Scientist: How does a nanobody grip a site where greasy side chains sit among polar groups and loop backbone? Covering it means burying the former while finding hydrogen-bond partners for the rest. The target is a helix-turn-helix domain-containing protein from Negativibacillus massiliensis.

Target sequence: MYGRRLRELRISLGYTQKQLADSLGISAESVSMYELGKRRPQKEIQQRINHLFCVTDQYFSQETEKDRVEELMMEIKRRI

Starting nanobody: DVQLQASGGGSVQAGGSLRLSCVASQNIFSFNIMGWYRQVPGSQRERVALIHRSRIIYAGSVEGRFTISRDNAKNSIYLQMNNLKPEDSAVYYCRALKGKDYWGQGTQVTVSS

Predicted starting complex, target first:
Amino acid sequence: MYGRRLRELRISLGYTQKQLADSLGISAESVSMYELGKRRPQKEIQQRINHLFCVTDQYFSQETEKDRVEELMMEIKRRI
Amino acid sequence: DVQLQASGGGSVQAGGSLRLSCVASQNIFSFNIMGWYRQVPGSQRERVALIHRSRIIYAGSVEGRFTISRDNAKNSIYLQMNNLKPEDSAVYYCRALKGKDYWGQGTQVTVSS
Repeated sequence: MYGRRLRELRISLGYTQKQLADSLGISAESVSMYELGKRRPQKEIQQRINHLFCVTDQYFSQETEKDRVEELMMEIKRRI
Repeated sequence: DVQLQASGGGSVQAGGSLRLSCVASQNIFSFNIMGWYRQVPGSQRERVALIHRSRIIYAGSVEGRFTISRDNAKNSIYLQMNNLKPEDSAVYYCRALKGKDYWGQGTQVTVSS
């Protein structure tokens, strides 16, 4: 869930994965892995994201049914 | 519980100007991310202008024509839209990020050729 919320937030704020990576001092590949849920960012990286985007840890831990429905609909659209 | 109220939309001829306002029910715009987004029916919302700390970002299609500003004393942000084009027609939404995401209800802008 963290990775999906991060990807959506990043896109809505106009960051590419590379721009976010540069702001965090990490590789664009690491950002991609975090967004896909293949790798968890260390706590320090999570705090840098929170500071950069003016959110808290709670923003990412609050999963809603709308978030799940939107992700499923996006998956369906990509398969069609 | 913060509410954002967008206003200032309307109908205008191409080349005209409008000023949008967004008023927050609480002091939310200090030291946070805020901005304007727009949406036409059937499309996703697109970012128009954003204040992020000291950085201001504009969509390429509006750069040089639109100006975002903030008045913290009035809990407000504004979008000055000059030299409007028909393709600027949309519902404009204000947004604020302070721990969580807040969106206004939108205000319609219609530009006639």

Colleague: All structures and binding outcomes here are computed, not measured. Numbering is sequential along each chain, with no antibody scheme. Each trial is compared with the parent, the best design so far.

Scientist: What happens to binding if we go with R95F?

Colleague: It is predicted to get much weaker. In the binder's CDR3, R95 hydrogen-bonds to target S12, on a helix. Phenylalanine cannot make that bond, a plausible cause, though the variant has no reliable binding pose to inspect. R95 stays.

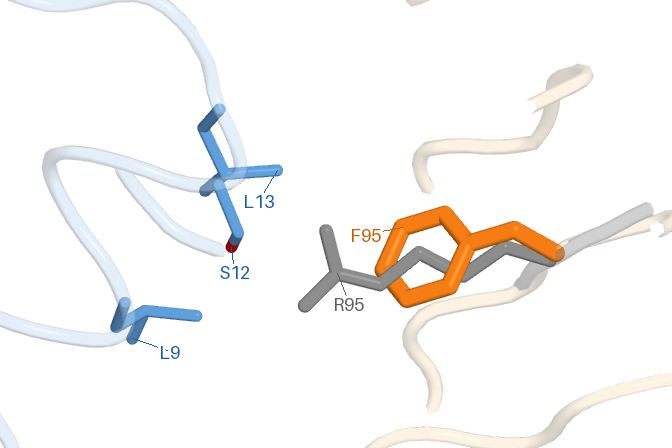
R95F laid onto the parent's pose, with the old side chain gray, the new one orange, and target L9, S12 and L13 blue. These views use one predicted model apiece and draw its polar contacts as dashes; a bond that most other predictions lack is treated as absent in the text.

Scientist: After K98A, how well does the nanobody bind?

Colleague: Probably better than before, so this becomes the parent. Lysine and alanine at this CDR3 position both merely graze target C54, so the contacts don't explain the gain.

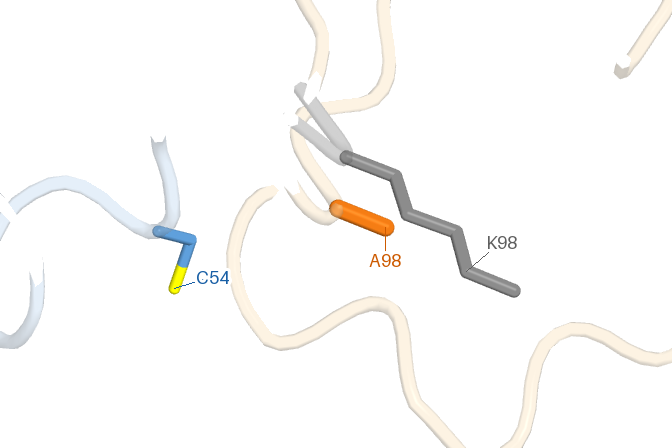
K98A beside target C54.

Scientist: Does I33V make it a weaker binder?

Colleague: Yes, weaker in the prediction. I33, in CDR1, rests against target L13, F53 and C54. Valine, one carbon smaller, only brushes L13. Binder R55 gains contacts with target G14 and Y15, and binder L97 with target V55, but these apparently don't repay the lost hydrophobic packing. I33 stays.

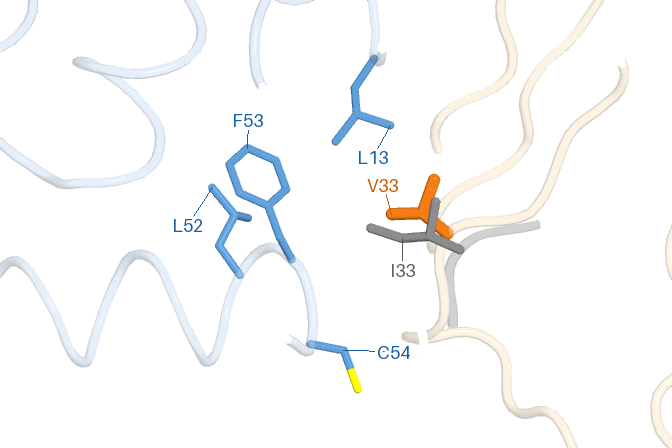
I33V with target L13, L52, F53 and C54.

Scientist: What is the expected outcome of R95Q relative to the parent?

Colleague: Likely severely impaired, so it is dropped. Arginine's bond to target S12 gives way to an uncertain pose. Glutamine can hydrogen-bond too, which suggests that polarity alone is insufficient and arginine's reach or charge matters.

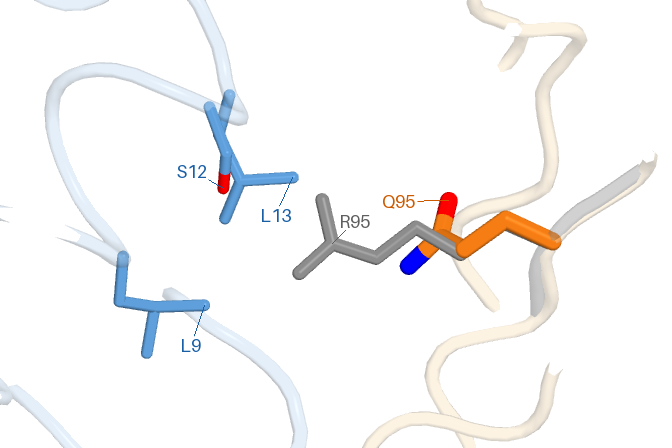
R95Q on the parent's pose, near target L9, S12 and L13.

Scientist: What does G99Y do to the strength of the complex?

Colleague: It is predicted to weaken it greatly. The backbone of G99, in CDR3, hydrogen-bonds to the backbone of target loop residues C54 and T56. With tyrosine, no dependable pose emerges. So close an approach may leave no room for a side chain, and glycine is kept.

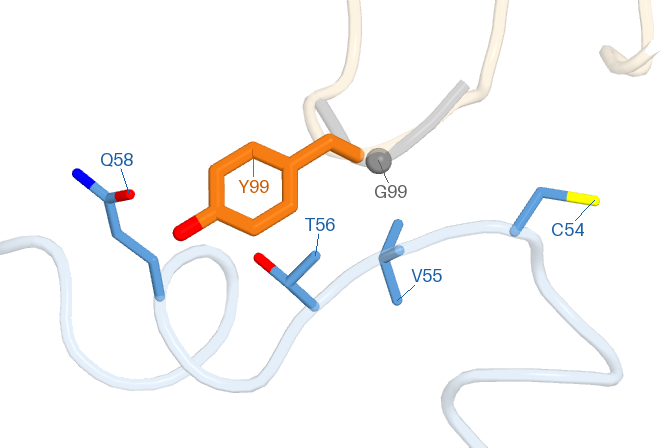
G99Y on the parent's pose, near target C54, V55, T56 and Q58.

Scientist: What happens if we go with L97Q?

Colleague: Predicted binding gets far weaker. L97, in CDR3, lies against target L13, while the glutamine variant can't be placed with confidence. Burying an amide against that nonpolar side chain is probably costly. Leucine remains.

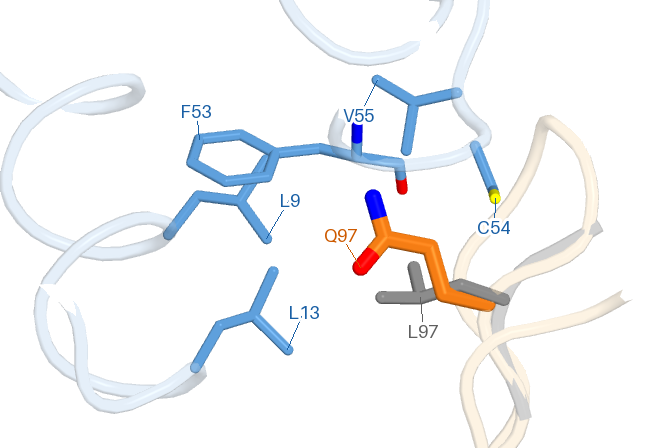
L97Q on the parent's pose, near target L9, L13, F53 and V55.

Scientist: How well does it bind after L97F?

Colleague: Probably much less well, so the parent stands. Leucine's contact with target L13 is replaced by no trustworthy pose. Phenylalanine is hydrophobic too, so shape seems to count: a broad, rigid ring may not fit where leucine does.

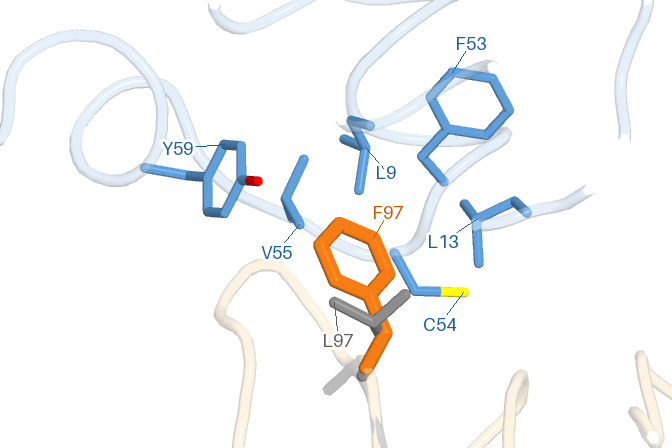
L97F on the parent's pose, near target L9, L13, V55 and Y59.

Scientist: Does D101V weaken binding?

Colleague: Yes, it is predicted to, by a lot. D101, in CDR3, sits against target Y59, and the valine variant's placement is unresolved. That contact alone doesn't explain the drop; perhaps aspartate also supports the loop's shape. D101 is retained.

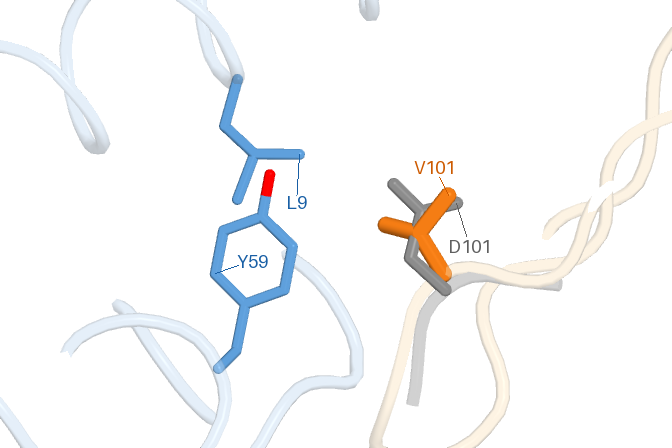
D101V on the parent's pose, near target L9 and Y59.

Scientist: What should we expect from K100L relative to the parent?

Colleague: Binding is likely improved, and the change is carried forward. In CDR3, K100 only skims target C54, whereas leucine packs against Q58 and Y59 on a target helix. A nonpolar side chain plausibly suits that tyrosine ring. Binder L97 also reaches target L9, and binder G99 adds a backbone hydrogen bond to target T56. In exchange, binder H52 loses its bond and packing with target Y15, and binder R53 its bond to the backbone of target H51.

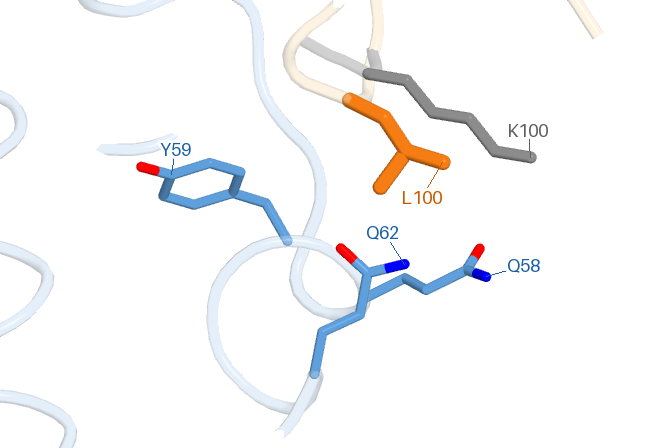
K100L with target Q58, Y59 and Q62.

Scientist: What does I33V do to the complex with this parent?

Colleague: It weakens it sharply, by the prediction. Isoleucine's packing against target L13, F53 and C54 shrinks to glancing contact with L13 and F53. Binder F31 picks up target C54, but binder L97 loses target L9. Valine seems too short for this patch and is set aside.

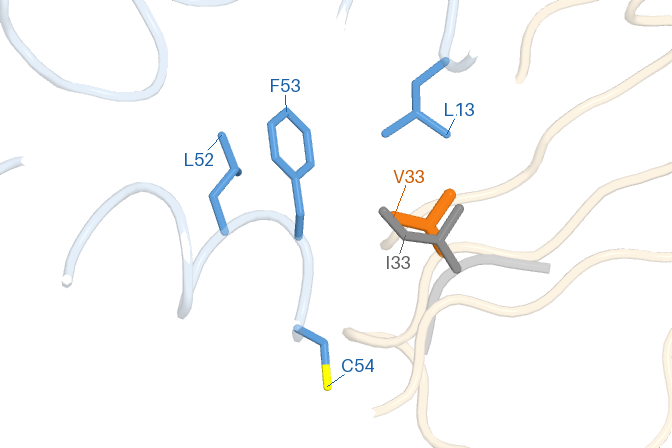
I33V with target L13, L52, F53 and C54.

Scientist: What happens to binding with G99W?

Colleague: It is expected to get far weaker. Glycine pairs its backbone with target C54 and T56, while tryptophan yields no convincing arrangement. As with tyrosine, the ring may force the backbones apart. G99 stays.

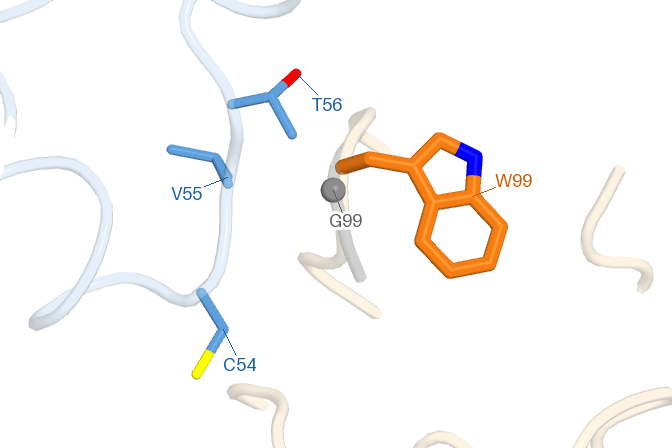
G99W with target C54, V55 and T56.

Scientist: After L97S, how well does it bind?

Colleague: Probably far less well. Binder L97 now touches target L9 and L13, and the serine variant has no reliable pose. Small, polar serine would presumably leave those leucines poorly covered, and L97 is kept.

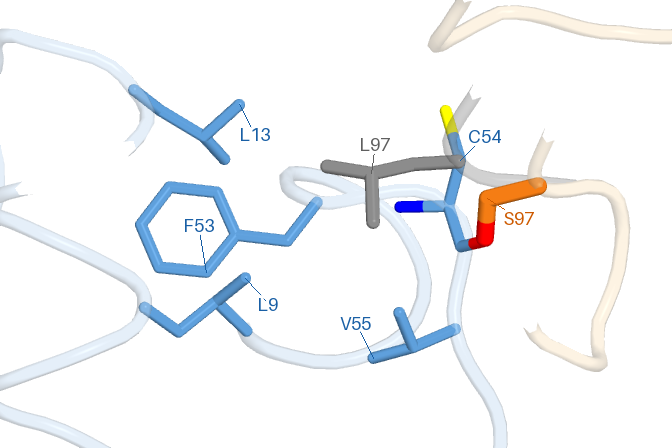
L97S with target L9, L13, F53 and V55.

Scientist: Does L50V make it a weaker binder?

Colleague: No, a stronger one in the prediction, and it becomes the parent. L50, in CDR2, presses on target L13, while valine only grazes target S12 and L13. Less contact doesn't explain a gain by itself. Possibly the smaller side chain lets its neighbours settle against the helix.

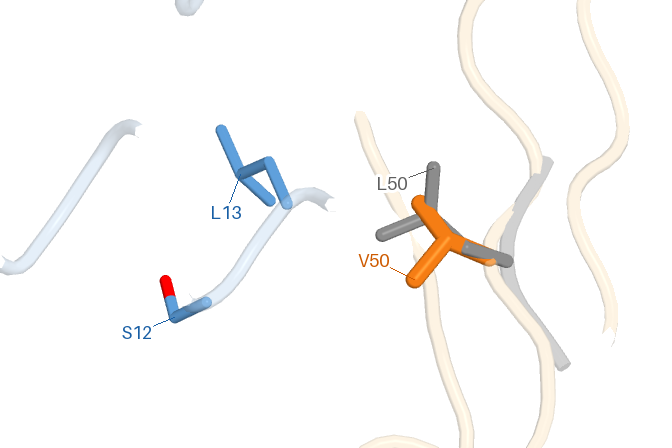
L50V with target S12 and L13.

Scientist: What is the expected outcome of L97F on this parent?

Colleague: Likely heavily impaired again, so leucine stays. It now nestles against target L9, L13 and V55, whereas the phenylalanine variant can't be reliably placed. Trimming binder position 50 apparently makes the ring no easier to accommodate.

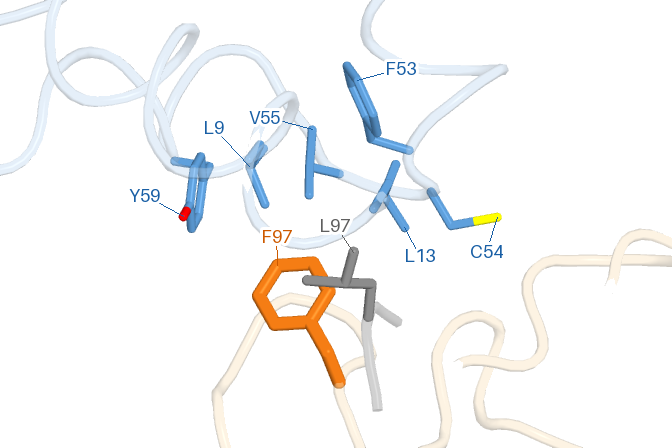
L97F with target L9, L13, V55 and Y59.

Scientist: What does I33V do to the strength of the complex now?

Colleague: It is computed to weaken it. This time valine keeps isoleucine's contacts with target L13, F53 and C54. However, binder R55 loses hydrogen bonds to the backbone of target L13 and G14, while binder R53 regains its bond to target H51. The nanobody may shift to bring the shorter side chain into contact, at a cost elsewhere. I33 remains.

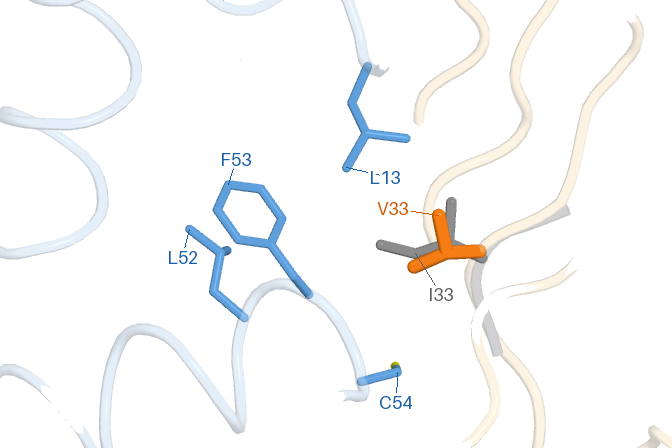
I33V with target L13, L52, F53 and C54.

Scientist: What happens if we go with G99V?

Colleague: Predicted binding gets much weaker, so glycine stays. Its backbone bonds to target C54 and T56 again give way to an uncertain pose. Valine is much smaller than the aromatics, suggesting that even modest bulk intrudes, or that the loop needs backbone angles best suited to glycine.

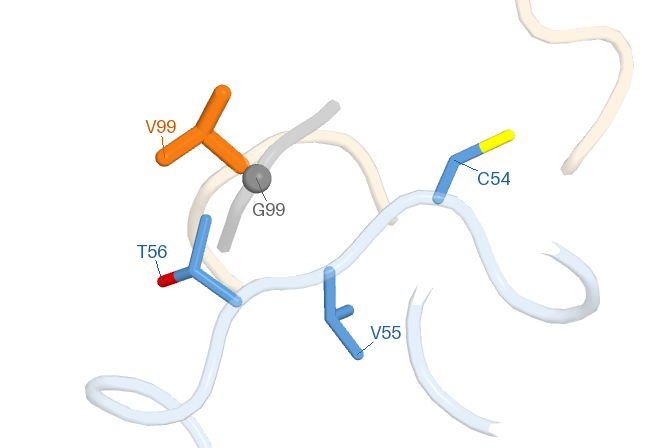
G99V with target C54, V55 and T56.

Scientist: Which design comes out best overall?

Colleague: K98A+K100L+L50V, predicted to bind far better than the start, with moderate confidence in its modelled interface.

Final sequence: DVQLQASGGGSVQAGGSLRLSCVASQNIFSFNIMGWYRQVPGSQRERVAVIHRSRIIYAGSVEGRFTISRDNAKNSIYLQMNNLKPEDSAVYYCRALAGLDYWGQGTQVTVSS

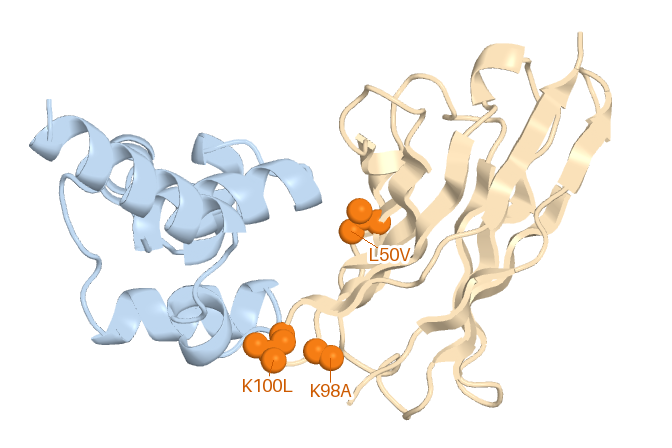
The final complex, with the target pale blue, the binder pale orange, and the side chains changed by K98A+K100L+L50V as orange spheres.

Scientist: So what does this target want from a binder?

Colleague: The predictions favor closely fitted aliphatic side chains: binder I33 against target L13, F53 and C54, binder L97 against target L9, L13 and V55, and binder L100 against target Q58 and Y59. They also favor glycine at binder position 99 for backbone pairing with target C54 and T56, arginine at 95 for bonding to target S12, and aspartate over valine at 101, beside target Y59. Binder Y37, R47 and R55 add hydrogen bonds to the target backbone from I11 to G14, though no trial tests them.

Smaller residues are favored at binder positions 50 and 98, for reasons the contacts leave open. The changes to avoid in the binder, on these predictions, are shortening I33, making position 97 polar or aromatic, trading R95 for a neutral residue, and adding bulk at G99.